Interviewer: The target is a DUF1659 domain-containing protein from Enterococcus: MKTLDSTKLTVVLKEPGVEKTKKQNLANITPNPEEAQIFDLGDILASFAPDATICESVIKTEQVSYRK

The starting antibody Fv, numbered sequentially along each chain: VH: EVQLQQFGAELVKPGASVKISCKASGYTFTDYDMDWVKQSHGKSLEWIGDIDPDDGGTVYNQKFKGKATLTVDKSSSTAYMELRSLTSEDTAIYYCAREDLFFIYHWGQGTSVTVSS VL: DIVMTQSPSSLSVSAGEKVTMSCKSSQSYYDKRLGSIFLAWYQQKPGQPPKLLISGASTRASGVPDRFTGSGSGTDFTLTISSVQAEDLAVYYCQNYYKGKYTFGAGTKLELK

Co-folded model of the target and the binder:
Amino acid sequence: MKTLDSTKLTVVLKEPGVEKTKKQNLANITPNPEEAQIFDLGDILASFAPDATICESVIKTEQVSYRK
Amino acid sequence: EVQLQQFGAELVKPGASVKISCKASGYTFTDYDMDWVKQSHGKSLEWIGDIDPDDGGTVYNQKFKGKATLTVDKSSSTAYMELRSLTSEDTAIYYCAREDLFFIYHWGQGTSVTVSS
Amino acid sequence: DIVMTQSPSSLSVSAGEKVTMSCKSSQSYYDKRLGSIFLAWYQQKPGQPPKLLISGASTRASGVPDRFTGSGSGTDFTLTISSVQAEDLAVYYCQNYYKGKYTFGAGTKLELK
Repeated sequence: MKTLDSTKLTVVLKEPGVEKTKKQNLANITPNPEEAQIFDLGDILASFAPDATICESVIKTEQVSYRK
Repeated sequence: EVQLQQFGAELVKPGASVKISCKASGYTFTDYDMDWVKQSHGKSLEWIGDIDPDDGGTVYNQKFKGKATLTVDKSSSTAYMELRSLTSEDTAIYYCAREDLFFIYHWGQGTSVTVSS
Repeated sequence: DIVMTQSPSSLSVSAGEKVTMSCKSSQSYYDKRLGSIFLAWYQQKPGQPPKLLISGASTRASGVPDRFTGSGSGTDFTLTISSVQAEDLAVYYCQNYYKGKYTFGAGTKLELK
């Protein structure tokens, strides 16, 4: 039996001139987010950051369990 | 609940180094940057720098470059700050604190470092 | 680098009085972003670590009483305590974020008469 245990999104924000990124982790989100929803979330979070900041990427992390 | 555990005191001699620890619990250690802040007796707070525990990336206050080194141990959920070439000016309380994006939400109790001959 | 200037350095007031303290930043981080700010206020009671009081210039942290109000934009920020309580005896620090770095003000010490 295959079970999707959790889905986490990590939104990576890049501010020009700053080498270290800032990350927002969103745990316990609904399963199987669509790509468009992921990009919209990234854009929304970037809008609360300093003006020049962009969403560089969003990392999806899934934990799946397999049991007999 | 988020907890940042620091040990209370270090007594060190001038010229030595000290490495102080901050053990995190109650959250996923690699999800949040860890900040370090100095407070000299009766004086203001000075931000030393922060570290992303996931990839080891750091930003330092220019004043503390060459003085402070920030590292983490992911397996023990522990952040470290090493202060080198200690002088009496380094005598202070040193806090670890967890930031979320652009704000510092949680603070440890601080480690008192005393530099004395 | 940003310089944060707090005034006054200390206040001495009676319980129940309204107090206002100032924090000024040497630069406006984004001039066109009035009200959208990375300015924070911290409360530090004697013998304790600082505690986040206000984020984003005006948003109270969880558990912070309604008597604490943050306001301001651009380079000028204010923390107001509408009716000072005995437990509000502390030093209040403002802090700003600029291009990866954090800077604290020198603090305003609140004393009760």

Designer: Every structure and binding change here is a computed prediction, unconfirmed by measurement.

Interviewer: Do the light-chain substitutions L:Y30Q and L:F38L give better predicted affinity than the starting baseline?

Designer: No, about equal, so the baseline stays. Both sit in CDR-L1. L:Y30 lies against the target's P50 and D51, whereas glutamine only grazes D51. L:F38 covers A49 and P50, and leucine retains just P50. A new backbone hydrogen bond between L:D31 and D51 may offset those losses.

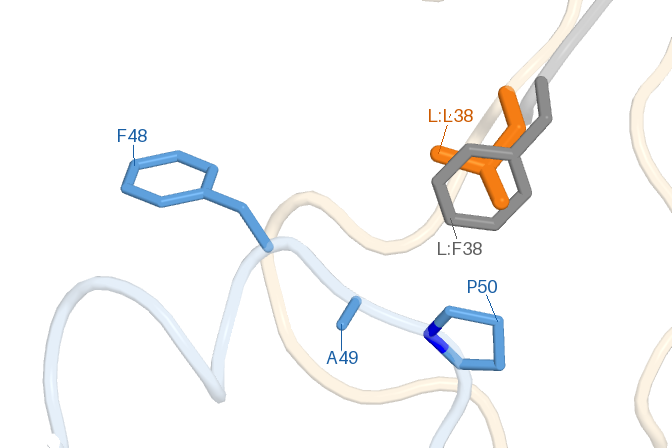
L:F38L beside F48, A49 and P50, with the old side chain gray, the new one orange and target residues blue. In every panel, a dashed line is a polar contact in that particular model; the description keeps to bonds found in a majority of the models.

Interviewer: Give me a call on heavy-chain H:D55A with L:R33Y: keep, cut or indifferent?

Designer: Cut; predicted binding worsens. In CDR-H2, H:D55 forms a salt bridge with the target's K23, which alanine cannot do. L:R33 has no stable contact here, and tyrosine merely brushes S47. The lost charge pair is a plausible cause, though the substitutions aren't tested separately.

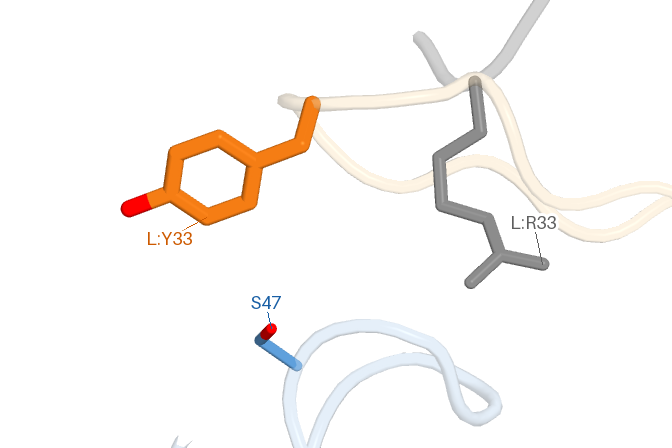
L:R33Y near S47, with the old binder overlaid on the new pose.

Interviewer: What is the predicted binding consequence of H:V59I with L:L34S?

Designer: Improvement, and this mutant becomes the baseline. Isoleucine rests against K20, as valine does. In CDR-L1, serine meets F48, where leucine has no lasting contact. Nearby, L:R33 gains hydrogen bonds to the backbone of A46 and T53, and L:S36 to that of F48, although H:L101 loses its packing against K22. The smaller residue may let the loop settle closer.

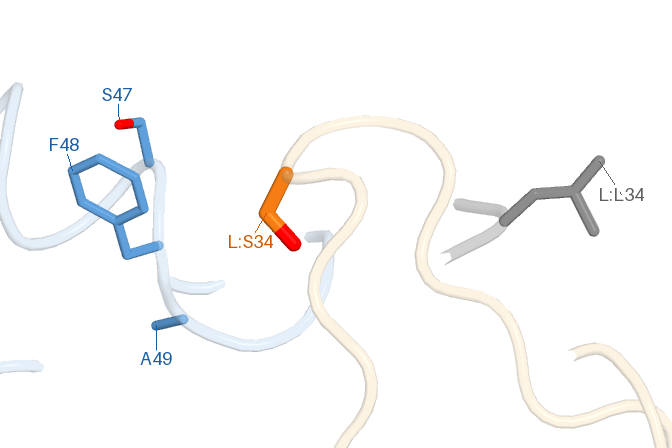
L:L34S beside S47, F48 and A49, with the old binder overlaid on the new pose.

Interviewer: Could H:D31L with L:F38M boost binding?

Designer: No, the prediction is weaker binding, so neither is kept. Leucine in CDR-H1 preserves the packing and backbone hydrogen bond with N25 but gives up aspartate's salt bridge to K8. Methionine holds P50 without A49, and the H:D55 bridge to K23 also goes. The cost may be cumulative.

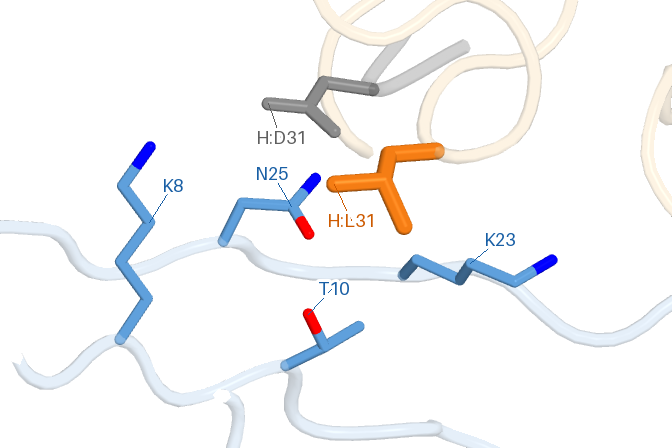
H:D31L with K8, T10, K23 and N25.

Interviewer: Does H:D50G with H:F102S beat the baseline on predicted affinity?

Designer: No, it is far poorer. Glycine removes a CDR-H2 salt bridge to K20. In CDR-H3, the H:F102 ring lies across K22, A49 and P50, while serine scarcely reaches K22. Losing a charge pair and a broad nonpolar surface together probably explains the drop.

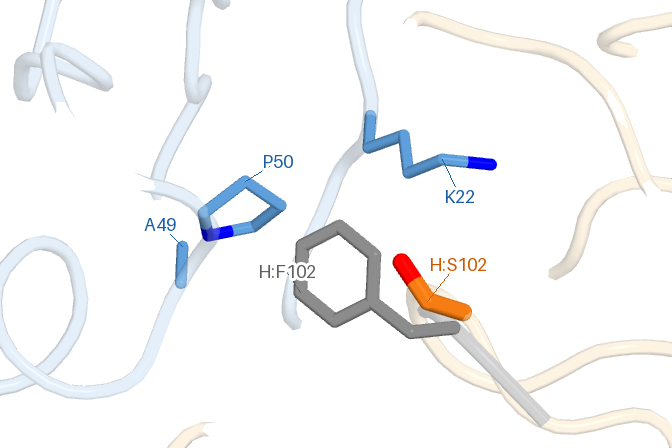
H:F102S with K22, A49 and P50.

Interviewer: Keep or cut H:F102I with L:R33W?

Designer: Cut; modelled binding worsens sharply. Isoleucine is hydrophobic too, but retains only P50 of the ring's partners. Tryptophan loses arginine's hydrogen bonds to the backbone of A46, P50 and T53 and finds no stable replacement. H:L101 also lets go of K22 and Q24. Shape and hydrogen bonding seem to matter more than hydrophobic bulk.

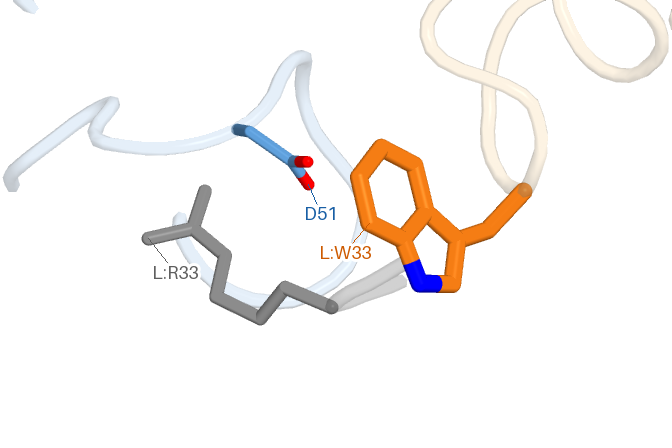
L:R33W near D51, with the old binder overlaid on the new pose.

Interviewer: A verdict on the expected effect of H:D54E with L:F38I?

Designer: Decline, so the baseline stands. Glutamate keeps the charge but is longer, and the salt bridge to K23 is lost, along with that of H:D55. Isoleucine touches P50 but not A49, and L:R33 loses its bonds to A46 and T53. Leucine also gives up A49 in a level mutant, so these wider losses are likelier causes.

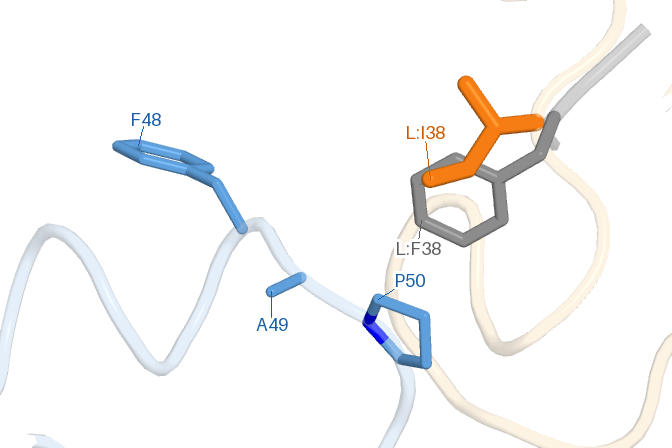
L:F38I beside F48, A49 and P50.

Interviewer: Might H:D100G with L:D31G strengthen binding?

Designer: No, predicted binding stays level, and neither is adopted. H:D100, in CDR-H3, has no stable contact to lose. L:D31 bonds to the backbone of D51 but also puts two negative charges close together. Glycine removes both bond and repulsion, which may cancel. Elsewhere, H:L101 gains packing against L13 and K22 while H:D55 loses its bridge.

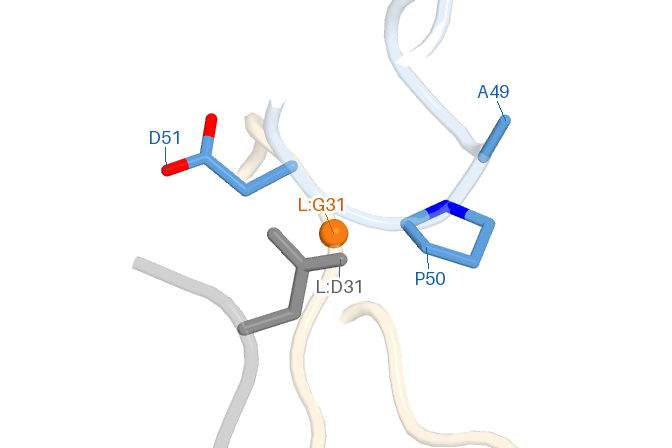
L:D31G with A49, P50 and D51.

Interviewer: Is predicted affinity better with H:D52Q and H:E99I?

Designer: No, far poorer. Glutamine still lies against K23, but without a salt bridge. Isoleucine removes the CDR-H3 salt bridge to K22, and L:Y97 and L:Y102 lose their hold on that lysine too. Dismantling the network around K22 could be the main cost, though this pair can't establish that.

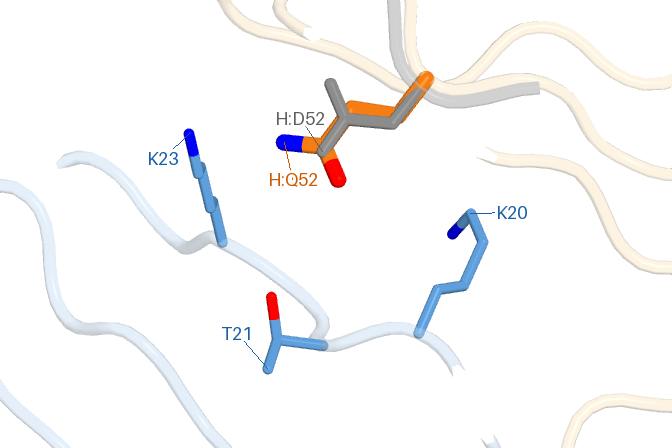
H:D52Q with K20, T21 and K23.

Interviewer: Your call on H:D52Y with H:G57A?

Designer: Keep; predicted binding improves, making this the baseline. Tyrosine trades the K23 salt bridge for packing against that lysine and a hydrogen bond to N25. Alanine adds a methyl against K20, which glycine hardly reaches. Lysine's long hydrocarbon stem offers a nonpolar surface, and both substitutions appear to use it. So a charge at H:52 isn't essential.

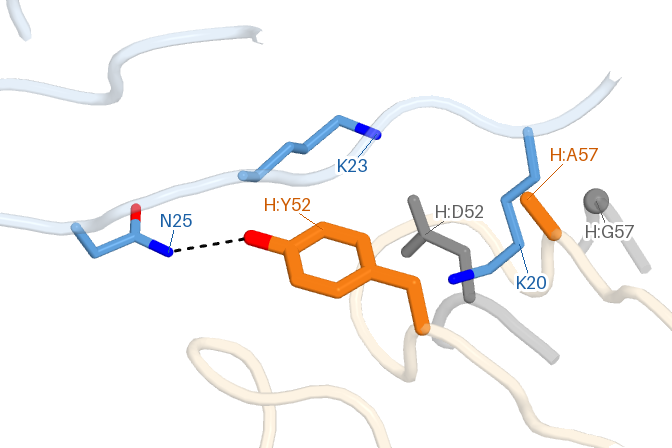
H:D52Y and H:G57A with K20, K23 and N25.

Interviewer: Sum up the predicted effect of L:R33L with L:G100A.

Designer: A steep decline, so both are dropped. Arginine here bonds to the backbone of A46, P50, D51 and T53. Leucine has no side-chain donors and only skims D51. Alanine in CDR-L3 gains contact with V18, but any benefit seems outweighed by losing that network.

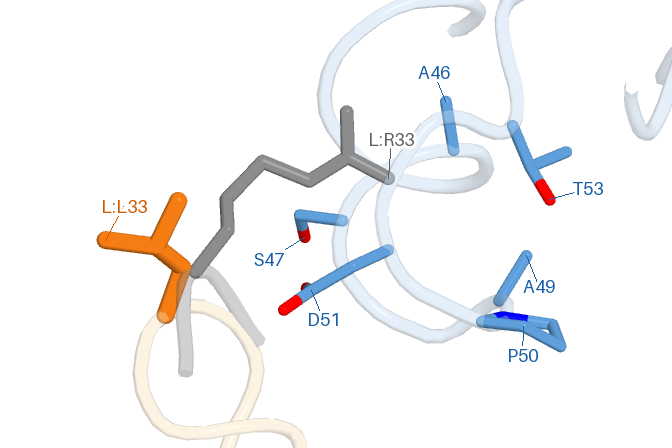
L:R33L with A46, S47, A49, P50, D51 and T53.

Interviewer: Could H:L101F with L:D31N boost binding?

Designer: Yes, it is predicted to, and it becomes the baseline. Leucine contacts Q24 and makes a backbone hydrogen bond to K22. Phenylalanine loses that bond but reaches beyond Q24 to a hydrophobic patch of L13, L45, F48 and A49. Asparagine removes the repulsion with D51 and bonds to the backbone of S47 and A49. H:D33 gains a bridge to K22 and H:D100 a hydrogen bond to Q24, while L:R33 sheds several bonds. Either substitution could drive the gain.

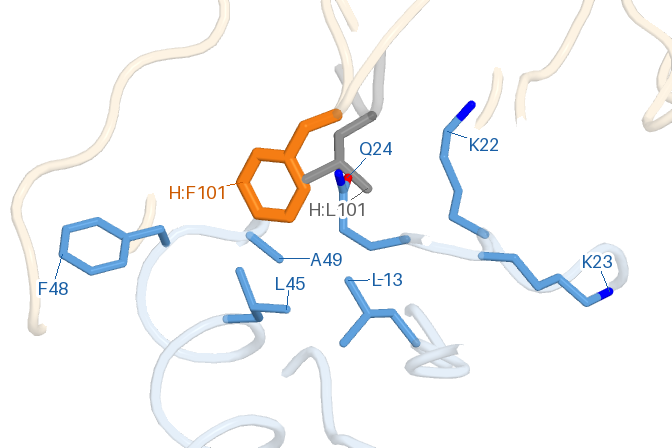
H:L101F with L13, K22, K23, Q24, L45, F48 and A49.

Interviewer: Does H:D33T with L:S34G improve on the baseline's predicted affinity?

Designer: No, it is poorer. H:D33 in CDR-H1 bridges both K20 and K22, and threonine holds neither. Glycine loses serine's contact with F48 and its bond to the S47 backbone. CDR-L1 finds other backbone bonds, but apparently too little to compensate.

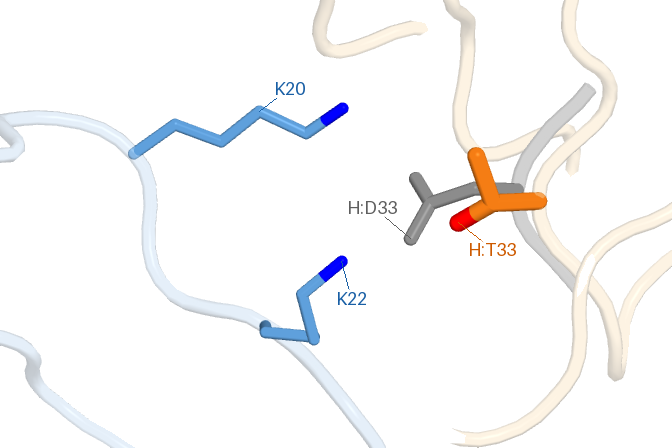
H:D33T with K20 and K22.

Interviewer: Keep, cut or indifferent on H:D31Y with L:Y97F?

Designer: Indifferent; computed binding is flat, so the baseline remains. Tyrosine replaces the K8 salt bridge with packing and preserves the N25 contacts. In CDR-L3, phenylalanine lacks the hydroxyl that bonds to E15 but still covers K22 and P50. Both polar contacts look replaceable here, perhaps helped by H:F102 reaching L13.

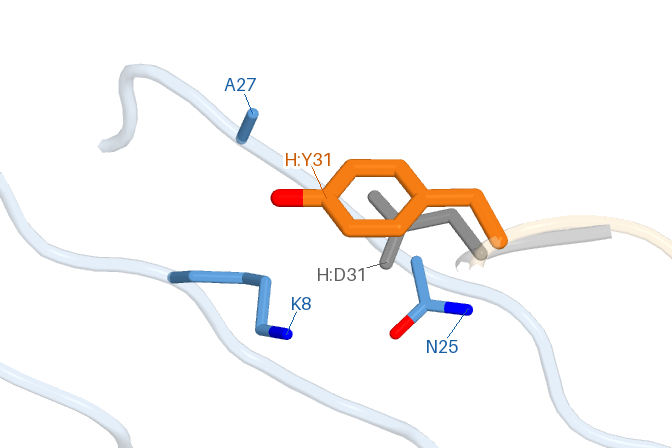
H:D31Y with K8, N25 and A27.

Interviewer: The predicted consequence of L:Y30R with L:N31Y?

Designer: None, and neither is carried forward. L:Y30 only grazes D51 by now, and arginine finds no stable partner. Tyrosine at L:31 forfeits asparagine's bonds to S47 and A49, but L:R33 gains bonds to the backbone of A46 and T53. The loop may simply exchange one grip for another.

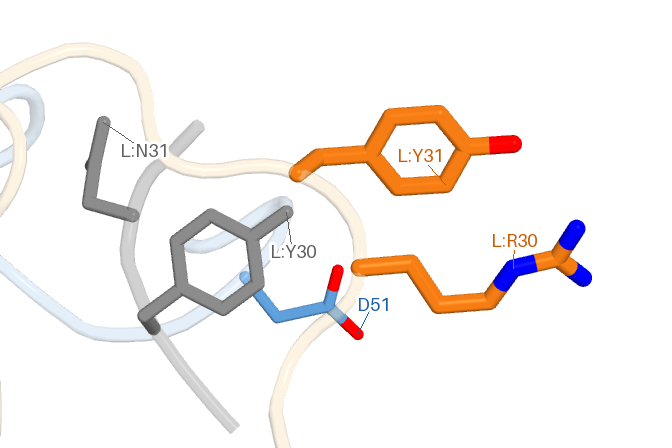
L:N31Y and L:Y30R near D51, with the old binder overlaid on the new pose.

Interviewer: Might H:D100I with L:S34I strengthen binding?

Designer: No, binding is expected to weaken, so both are dropped. H:D100 now has a hydrogen bond to Q24, which isoleucine loses. At L:34, isoleucine still meets F48 but lacks serine's bond to S47, while L:K32 releases D51 and L:S36 releases F48. The leucine, glycine and isoleucine versions all trail serine, suggesting a small polar residue fits, though each comparison includes another substitution.

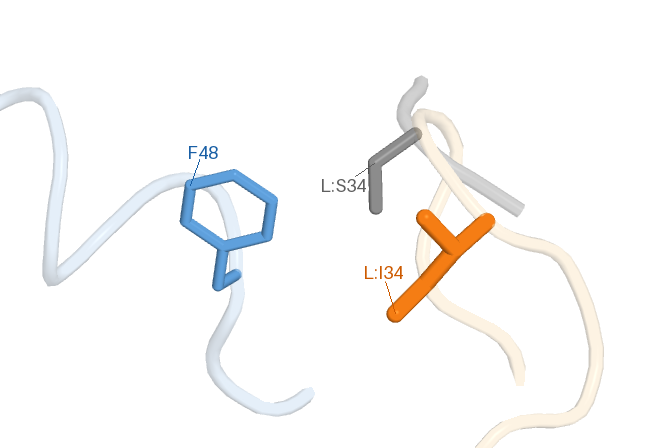
L:S34I beside F48, with the old binder overlaid on the new pose.

Interviewer: Which design is best overall?

Designer: The one carrying H:D52Y, H:G57A, H:V59I, H:L101F, L:D31N and L:L34S. Its predicted binding is far better than the start's, and its interface is modelled with confidence: VH: EVQLQQFGAELVKPGASVKISCKASGYTFTDYDMDWVKQSHGKSLEWIGDIYPDDGATIYNQKFKGKATLTVDKSSSTAYMELRSLTSEDTAIYYCAREDFFFIYHWGQGTSVTVSS VL: DIVMTQSPSSLSVSAGEKVTMSCKSSQSYYNKRSGSIFLAWYQQKPGQPPKLLISGASTRASGVPDRFTGSGSGTDFTLTISSVQAEDLAVYYCQNYYKGKYTFGAGTKLELK

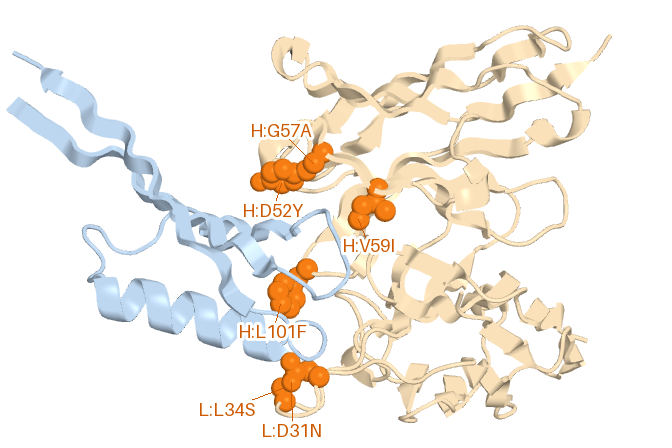
The final complex, with the target pale blue, the binder pale orange and side chains that differ from the start as orange spheres.

Interviewer: What does this target want from a binder?

Designer: The predictions favor acids around its lysines: H:D33 and H:D50 for K20 and K22, H:E99 for K22, and H:D55 for K23. They also favor packing along those lysines, from H:Y52, H:A57 and H:I59. Aromatic rings suit the nonpolar surface, with H:F101 against L13, L45, F48 and A49, and H:F102, L:F38 and L:Y97 around P50. The target backbone near S47 suits hydrogen-bond donors, such as L:N31, L:R33 and a small L:S34.

Mutants tend to fare worse when they strip acids from around K20 and K22, replace H:F102, or put hydrophobic bulk at L:33 or L:34. An acid facing D51 also seems best avoided. Since every substitution comes paired with another, these preferences remain inferences.